# A minibinder against a Cu-Zn superoxide dismutase

The starting design was a 65-residue helical minibinder that lay with its first helix across the surface loops of a Cu-Zn superoxide dismutase from the PVC group of bacteria. All structures and binding effects described here were computed, and none was measured.

Target sequence: MRSAKSILTSSIITATLWALQCSAADPHAQAHQAAWSAVTKAVAAIHATQGNKCHGTVQFSQVGDKVKVVATIEGLTPNQKHAIHIHETGDCTSADGMSAGGHYNPEGHQHGLVSAGKRHAGDLGNLQADANGKAHYEVTVDNISLVGLKNPILGRAVIIHAKEDDGGQPVGNAGARLGCGVIGIAKSSP

Starting binder: NYREGWRKYERAHEGLGKEFFKKNPKFRKMLKFTKAPDPDSDDYKEFAELLEDLLEELERERRKQ

This is the structural model for those sequences.
């Protein structure tokens, strides 16, 4: 009788050889793949749209198959919620933030709050501004990635809105765009 | 293309707010649409006609300013 140990050893060796064959074709391609795979942090520096004071940062950390989002924002209307979305175009050049386009929705889902299962890839819920117009918001989501094939967000835009995202269709009734920032690669620290 | 039409609707809704649609019986019908309609469906034809009318109304309002 063949031992279970012999069978497992053969399977592991075969799988390792297949993986090596798939990855060794081009050193330049392999170096670029490694560089992209090393991107585990991204950031949007939020700048105010015309007539507004909204500013701060939105940080993204890749944690396995999930992304942790940390927003630290100032210059908001005090004591209310403000929608936060990822928009499809990393273009904050217009005075009103409309150059960022619509919600990032590559899968064609309906709008939703983070508690909704299927929603826009860019649906990140709400900040809560305190009495000083400052917000700190953390959420971990499973429907995006920084790079790769699951709704990658690098090079898209973050928009902070004037009003609460109420979860209504098609865009949560969030109103005007107060702040805009392009999502770029952030410095990683061990 | 049909994704462009849906994005135009999203931007118009963002700008006008839900109260515009609720108080306008013709455009209130658009509130039933939760995502881009399938381009091969009867829903797409209805959406496209309503969107065309909505965009004409917005252009007329802009010219008044």
């Amino acid at each position: 009788m063949r031992s279970a140990k012999s069978i497992l050893t053969s399977s592991i060796i075969t799988a390792t050889l297949w993986a090596l064959q798939c990855s060794a074709a081009d050193p330049h391609a392999q170096a670029h793949q490694a560089a992209w795979s090393a991107v585990t942090k991204a950031v949007a520096a939020i700048h105010a749209t015309q007539g507004n004071k909204c500013h701060g940062t939105v940080q993204f950390s890749q944690v396995g198959d999930k992304v942790k989002v940390v927003a630290t924002i100032e210059g908001l209307t005090p004591n209310q919620k403000h929608a936060i979305h990822i928009h499809e175009t990393g273009d904050c050049t217009s005075a009103d933030g409309m150059s960022a386009g619509g919600h990032y929705n590559p899968e064609g889902h309906q709008h939703g709050l983070v508690s909704a299962g299927k929603r826009h890839a860019g649906d990140l819920g709400n900040l809560q501004a305190d009495a000083n117009g400052k917000a700190h918001y953390e959420v971990t989501v499973d429907n995006i990635s920084l790079v790769g094939l699951k709704n990658p967000i690098l090079g898209r835009a973050v928009i902070i809105h004037a009003k609460e995202d109420d979860g209504g269709q098609p865009v949560g009734n969030a109103g005007a765009r107060l702040g805009c920032g392009v999502i770029g690669i952030a410095k990683s620290s061990p | 293309n049909y994704r462009e039409g849906w994005r135009k609707y999203e931007r118009a809704h963002e700008g006008l707010g839900k109260e515009f649609f609720k108080k306008n019986p013709k455009f209130r019908k658009m509130l039933k649409f939760t995502k881009a309609p399938d381009p091969d469906s009867d829903d797409y034809k209805e959406f496209a006609e309503l969107l065309e009318d909505l965009l004409e109304e917005l252009e007329r309002e802009r010219r008044k300013q």

In helix 1 of the binder, Trp6, Tyr9, Glu10 and His13 gathered around the target's Pro170, with Glu10 also reaching Val171. Binder Arg11 rested on target Met98, while Arg7 and Glu14 formed salt bridges with the target's Glu88 and Arg177, respectively. From helix 2, Lys18 paired with target Asp166 and lay against Asn173. The binder's loop residue Thr34 met the target's Gln110 and Gln169, hydrogen-bonding to the former.

Every swap below was made in the binder, and each variant was built from and compared with the best design so far.

## The contact helices and helix 4

The first variant combined H13F and K18F, and it underperformed badly in silico. His13 had rested on the target's Pro170 and Lys18 had paired with its Asp166, but the variant could not be placed reliably on the target. Phenylalanine offers neither histidine's hydrogen bonding nor lysine's charge, so either swap may have contributed.

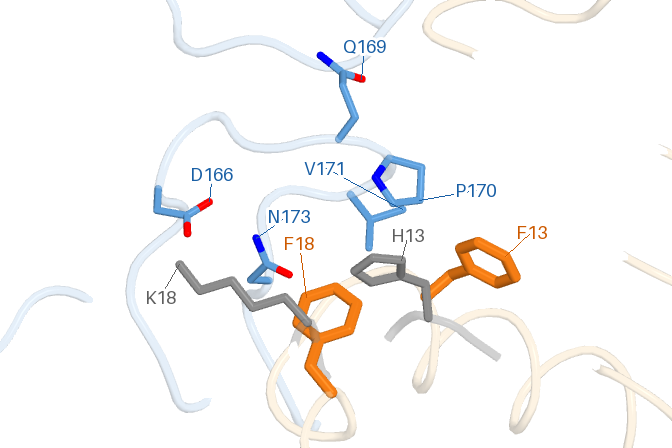
H13F and K18F overlaid on the earlier pose near target Asp166, Pro170 and Asn173, with old side chains in gray, new ones in orange and target residues in blue. Each close-up shows one of several predicted models, with close polar atoms joined by dashes; the text counts only contacts that most of the models share.

With K45E, computed binding fell sharply. Lys45, in helix 4, had made no lasting contact with the target, yet reversing its charge left no dependable binding arrangement. The contacts did not explain this.

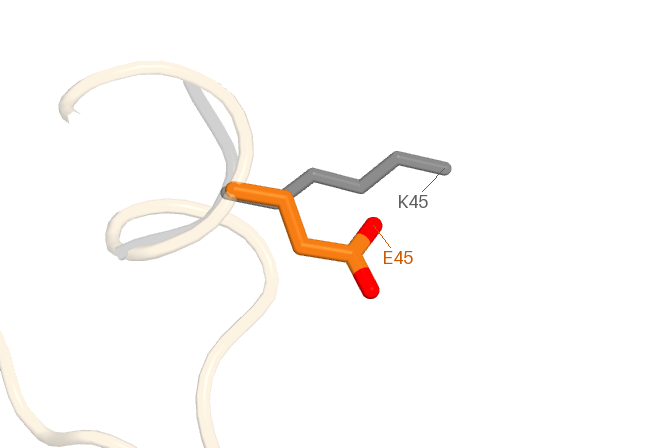
K45E overlaid on the earlier pose, with no target residue close enough to draw.

E52K, a charge reversal in the opposite direction on the same helix, strengthened the modelled interaction. Neither Glu52 nor Lys52 engaged the target steadily, so any benefit was presumably indirect, perhaps through overall charge or helix stability. This variant became the best design so far.

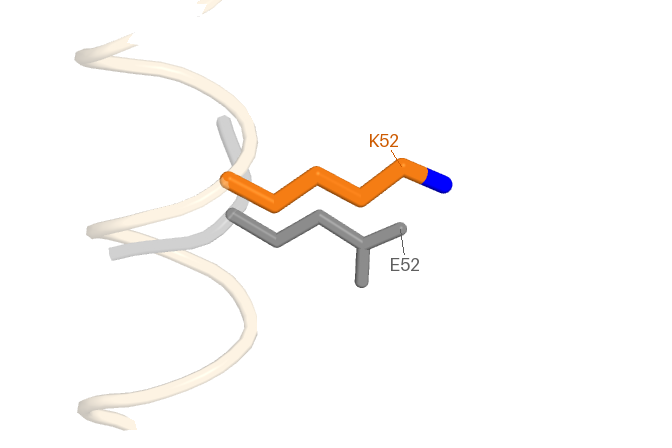
E52K, with no target residue within drawing range.

## Around the target's Pro170, Arg177 and Asp166

Pairing Y9I with H13K made the modelled interaction much weaker. Both original side chains had leaned on the target's Pro170, and their replacements yielded no credible complex. Flat aromatic rings fit well against proline, and this variant removed such a ring at both positions, although their shares of the loss could not be separated.

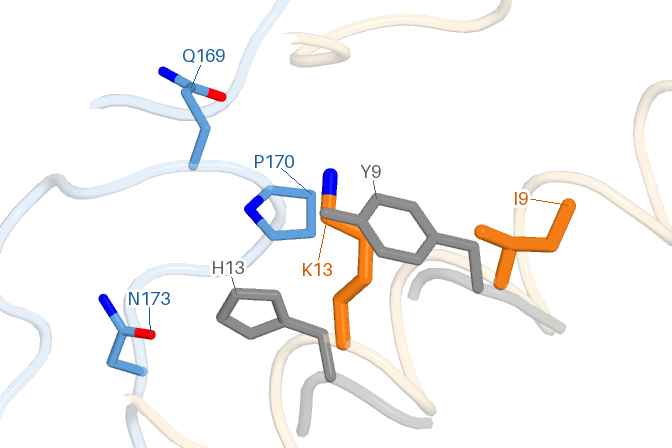
Y9I and H13K superimposed on the earlier pose beside target Gln169, Pro170 and Asn173.

E14Q sent computed binding steeply down. Glu14 had formed a salt bridge with the target's Arg177, and with glutamine the binder's placement became uncertain. Because glutamine keeps nearly the same size and shape, the negative charge was probably what mattered.

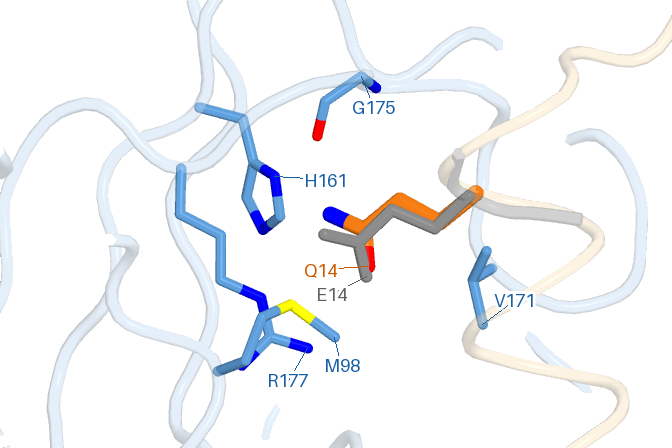
E14Q in the earlier pose, with target His161, Val171 and Arg177 nearby.

The K18I variant underperformed by a wide margin in silico. Isoleucine could not replace the salt bridge from Lys18 to target Asp166, and no trustworthy pose emerged. At this stage, the design appeared to depend on that charge pair.

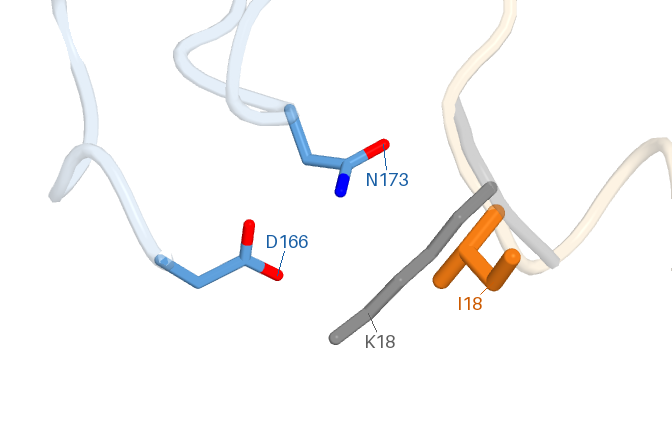
K18I overlaid on the earlier pose next to target Asp166 and Asn173.

After Y9M, the modelled interaction was far weaker. Tyr9 had lain against the target's Pro170, whereas the methionine variant found no settled position. Methionine is hydrophobic but flexible, so this single swap suggested that the site needed tyrosine's rigid ring, or possibly its hydroxyl.

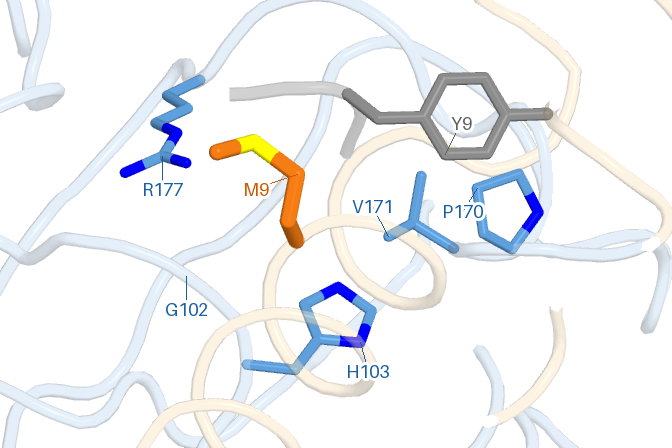
Y9M set in the earlier pose among target His103, Pro170, Val171 and Arg177.

Combining K18I with K35N lowered computed binding greatly. Besides giving up the Asp166 salt bridge, this variant altered a loop lysine that had only grazed the target's Gly108, His109 and Gln110. Its pose was unreliable, as with K18I alone, so little could be learned about Asn35.

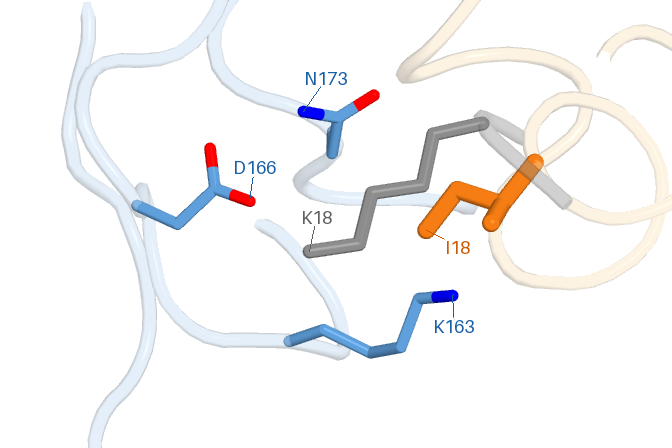
K18I superimposed on the earlier pose near target Lys163, Asp166 and Asn173.

## Helix 1 and its surroundings

A variant carrying R11I and M30L outperformed the best design so far in silico. Ile11 rested on the target's Met98, as Arg11 had, while position 30 in helix 3 made no steady target contact with either side chain. A compact hydrophobic residue plausibly suited methionine better, and removing a positive charge near target Arg177 may have helped. Neither swap was tested alone, and both were carried forward.

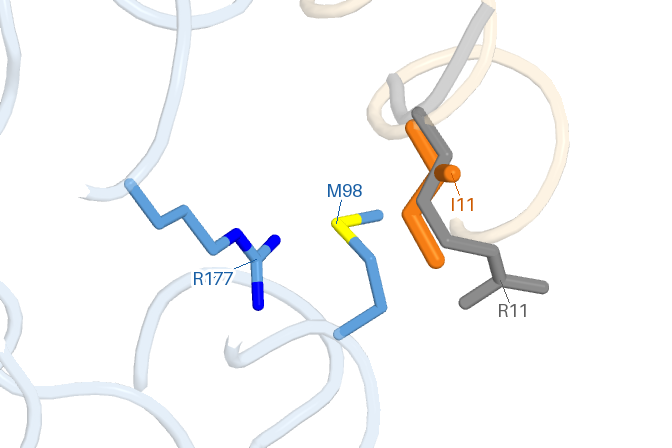
R11I beside target Met98 and Arg177.

W6I produced a large drop in computed binding. The broad indole of Trp6 had lain on the target's Pro170, and the isoleucine variant could not be docked with any certainty. As at position 9, an aliphatic side chain seemed a poor substitute for a ring.

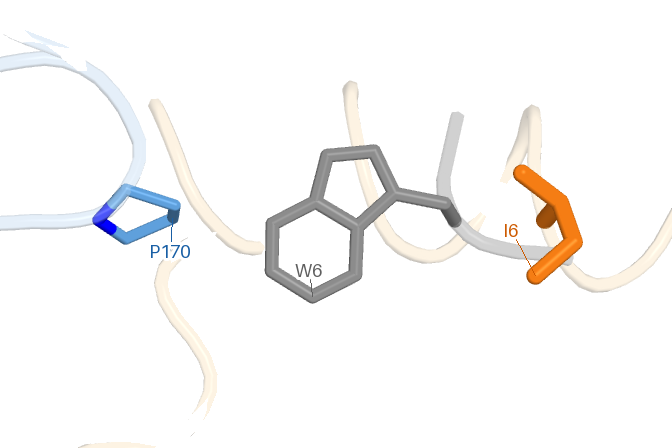
W6I overlaid on the earlier pose at target Pro170.

When K18I was joined by L58F, the modelled interaction weakened severely. Lys18 had still been paired with target Asp166, and Leu58 in helix 4 had made no regular target contact. No reliable pose resulted, so the larger side chain at 58 evidently did not offset the change at 18.

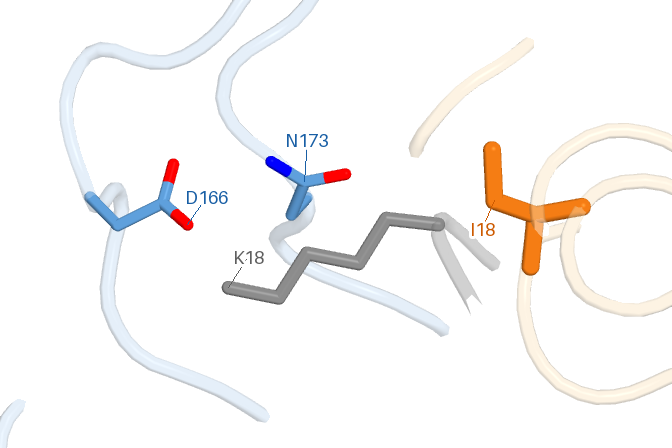
K18I placed in the earlier pose alongside target Asp166 and Asn173.

The triple swap R7A, I11V and E14H underperformed heavily in silico. It removed the salt bridges from Arg7 to target Glu88 and from Glu14 to target Arg177, shortened the side chain touching Met98, and left the complex ill defined. The result agreed with E14Q but could not establish the separate worth of Arg7 or Ile11.

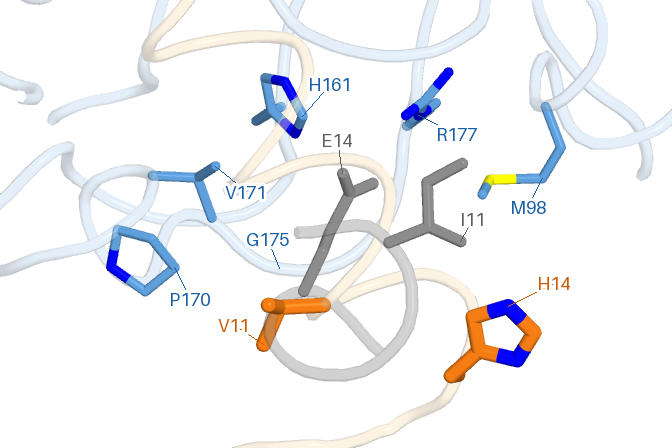
I11V and E14H overlaid on the earlier pose near target Met98, His161 and Arg177.

Y2P left computed binding essentially unchanged. Position 2 had no sustained target contact before or after, although neighboring Arg3 gained a hydrogen bond to the backbone of target Asn105. Proline is often tolerated in a helix's first turn, which may be why it cost nothing evident. The swap was not kept.

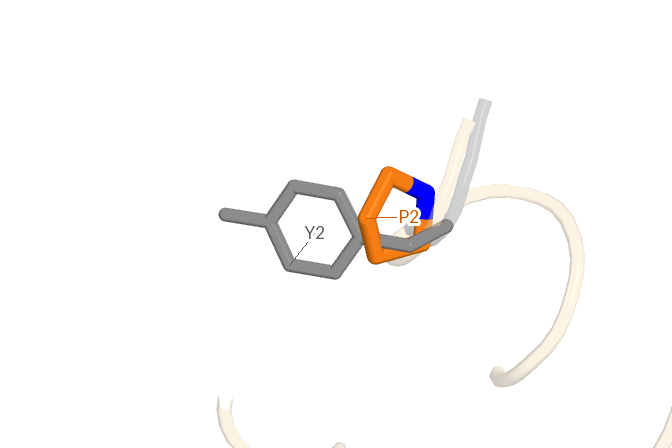
Y2P, with no target residue near enough to show.

Together, H13I, E14Q and F33W made the modelled interaction far weaker. His13 had contacted the target's Pro170, Glu14 had paired with Arg177, and Phe33 had just brushed Gln169, but the variant had no convincing placement. E14Q had caused a similar loss alone, so the other swaps could not be judged.

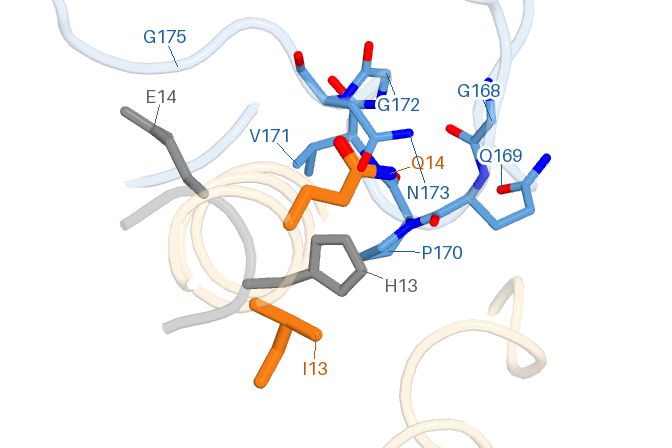
H13I and E14Q superimposed on the earlier pose by target Gln169, Pro170, Val171 and Asn173.

## Helix 4 and the periphery

With K18I, L58F and E61R, computed binding went up greatly. Ile18 lost the salt bridge to target Asp166 and only skimmed Asn173, Phe58 lightly touched target Met98, and position 61 still made no steady contact. Helix 1 also sat differently: Glu10 gained a hydrogen bond to target His120, and Ile11 traded Met98 for the target's Gly101 and Gly102. The binder's Thr34 no longer lay closely against Gln110.

This variant differed from the earlier K18I and L58F pair only by E61R, so that swap made the difference in this background. The contacts did not show how, though an electrostatic effect or a shift of helix 4 was plausible. The Asp166 salt bridge was therefore dispensable in the right context. All three swaps entered the best design so far.

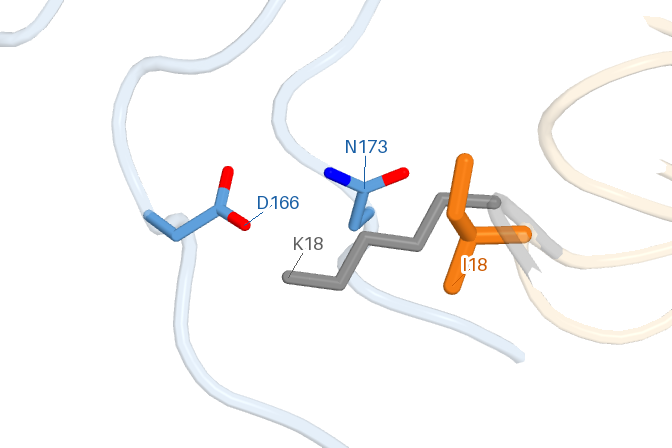
K18I next to target Asp166 and Asn173.

The combination of S41T, A48L and K64Q underperformed in silico. None of these positions, one in a loop and the others in helix 4, held a target contact before or after. The cause was unclear, and the swaps were dropped.

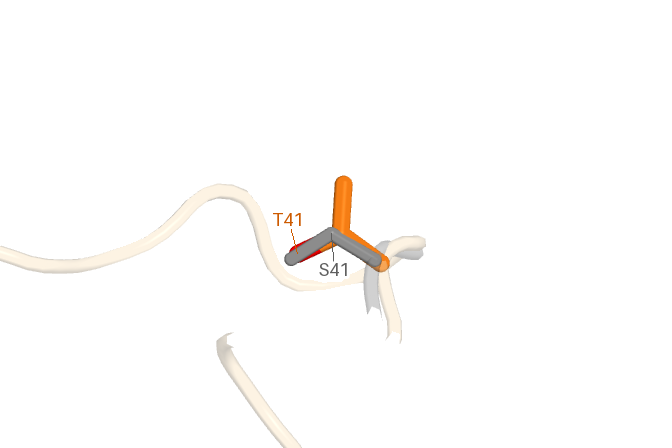
S41T, with no target residue close enough to appear.

R62V weakened the modelled interaction drastically. In the best design so far, Arg62 formed a salt bridge with target Asp96 and lay along Met98, whereas the valine variant had no well-defined pose. Valine lacks both the charge and the reach for those roles, and it is also less favorable in a helix.

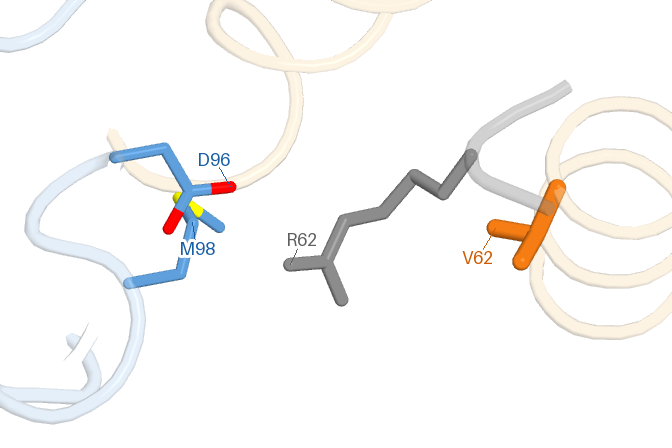
R62V overlaid on the earlier pose beside target Asp96 and Met98.

Computed binding held about level with K22E, R28K and D38K. Old and new side chains alike made no steady target contact, which was consistent with tolerant surface positions, although opposing effects might have cancelled. These swaps were not retained.

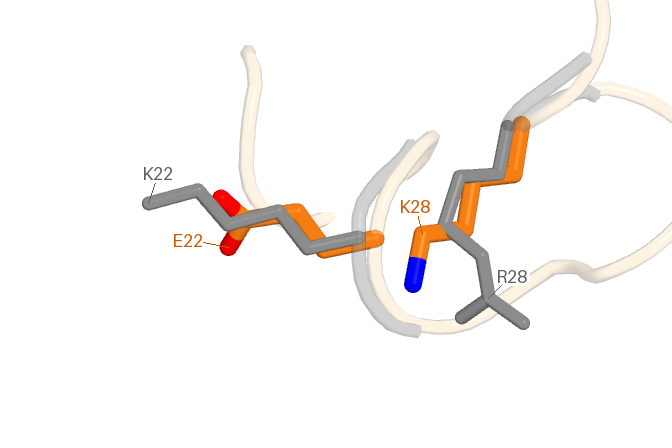
K22E and R28K, with no target residue in drawing range.

## What this target wants from a binder

The best design overall carried R11I, K18I, M30L, E52K, L58F and E61R. It far outperformed the starting design in silico, and its interface was predicted with confidence.

Final binder: NYREGWRKYEIAHEGLGIEFFKKNPKFRKLLKFTKAPDPDSDDYKEFAELLKDLLEEFERRRRKQ

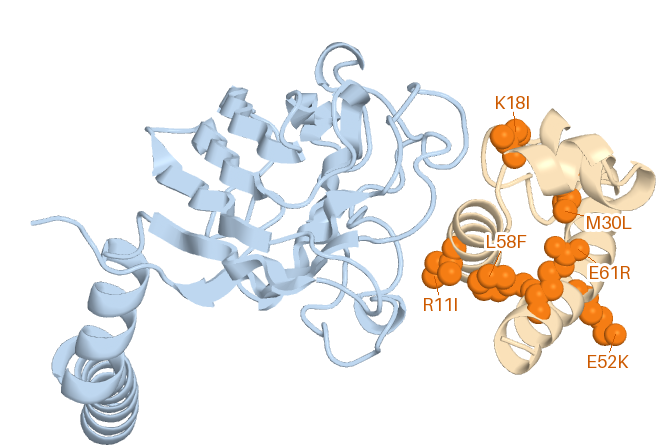
The whole final complex, with the target in pale blue, the binder in pale orange and side chains that differ from the start as orange spheres.

The predictions favored ring-shaped side chains around the target's Pro170. Single swaps supported the binder's Trp6 and Tyr9 there, while His13 was only ever changed alongside other residues. They also favored complementary charges, most clearly binder Glu14 against target Arg177 and a long, positive Arg62 against Asp96 and Met98. The pairing of binder Arg7 with target Glu88 persisted but was never tested alone.

The final model also placed binder Glu10 against Pro170 and Val171 with a hydrogen bond to His120, Glu14 against His161, and a compact hydrophobic Ile11 over the target's Gly101 and Gly102. At the edge, the binder's Thr34 made a backbone hydrogen bond to target Gln110 and touched Gln169, while Lys35 rested on Gln110.

Away from direct contact, the predictions leaned toward positive charge on helix 4, since E52K and E61R helped and K45E hurt, although the mechanism remained uncertain. They argued against aliphatic replacements at binder positions 6 and 9, neutralizing Glu14 and shortening Arg62. Removing Lys18 was disfavored in every variant except the one that also carried Phe58 and Arg61.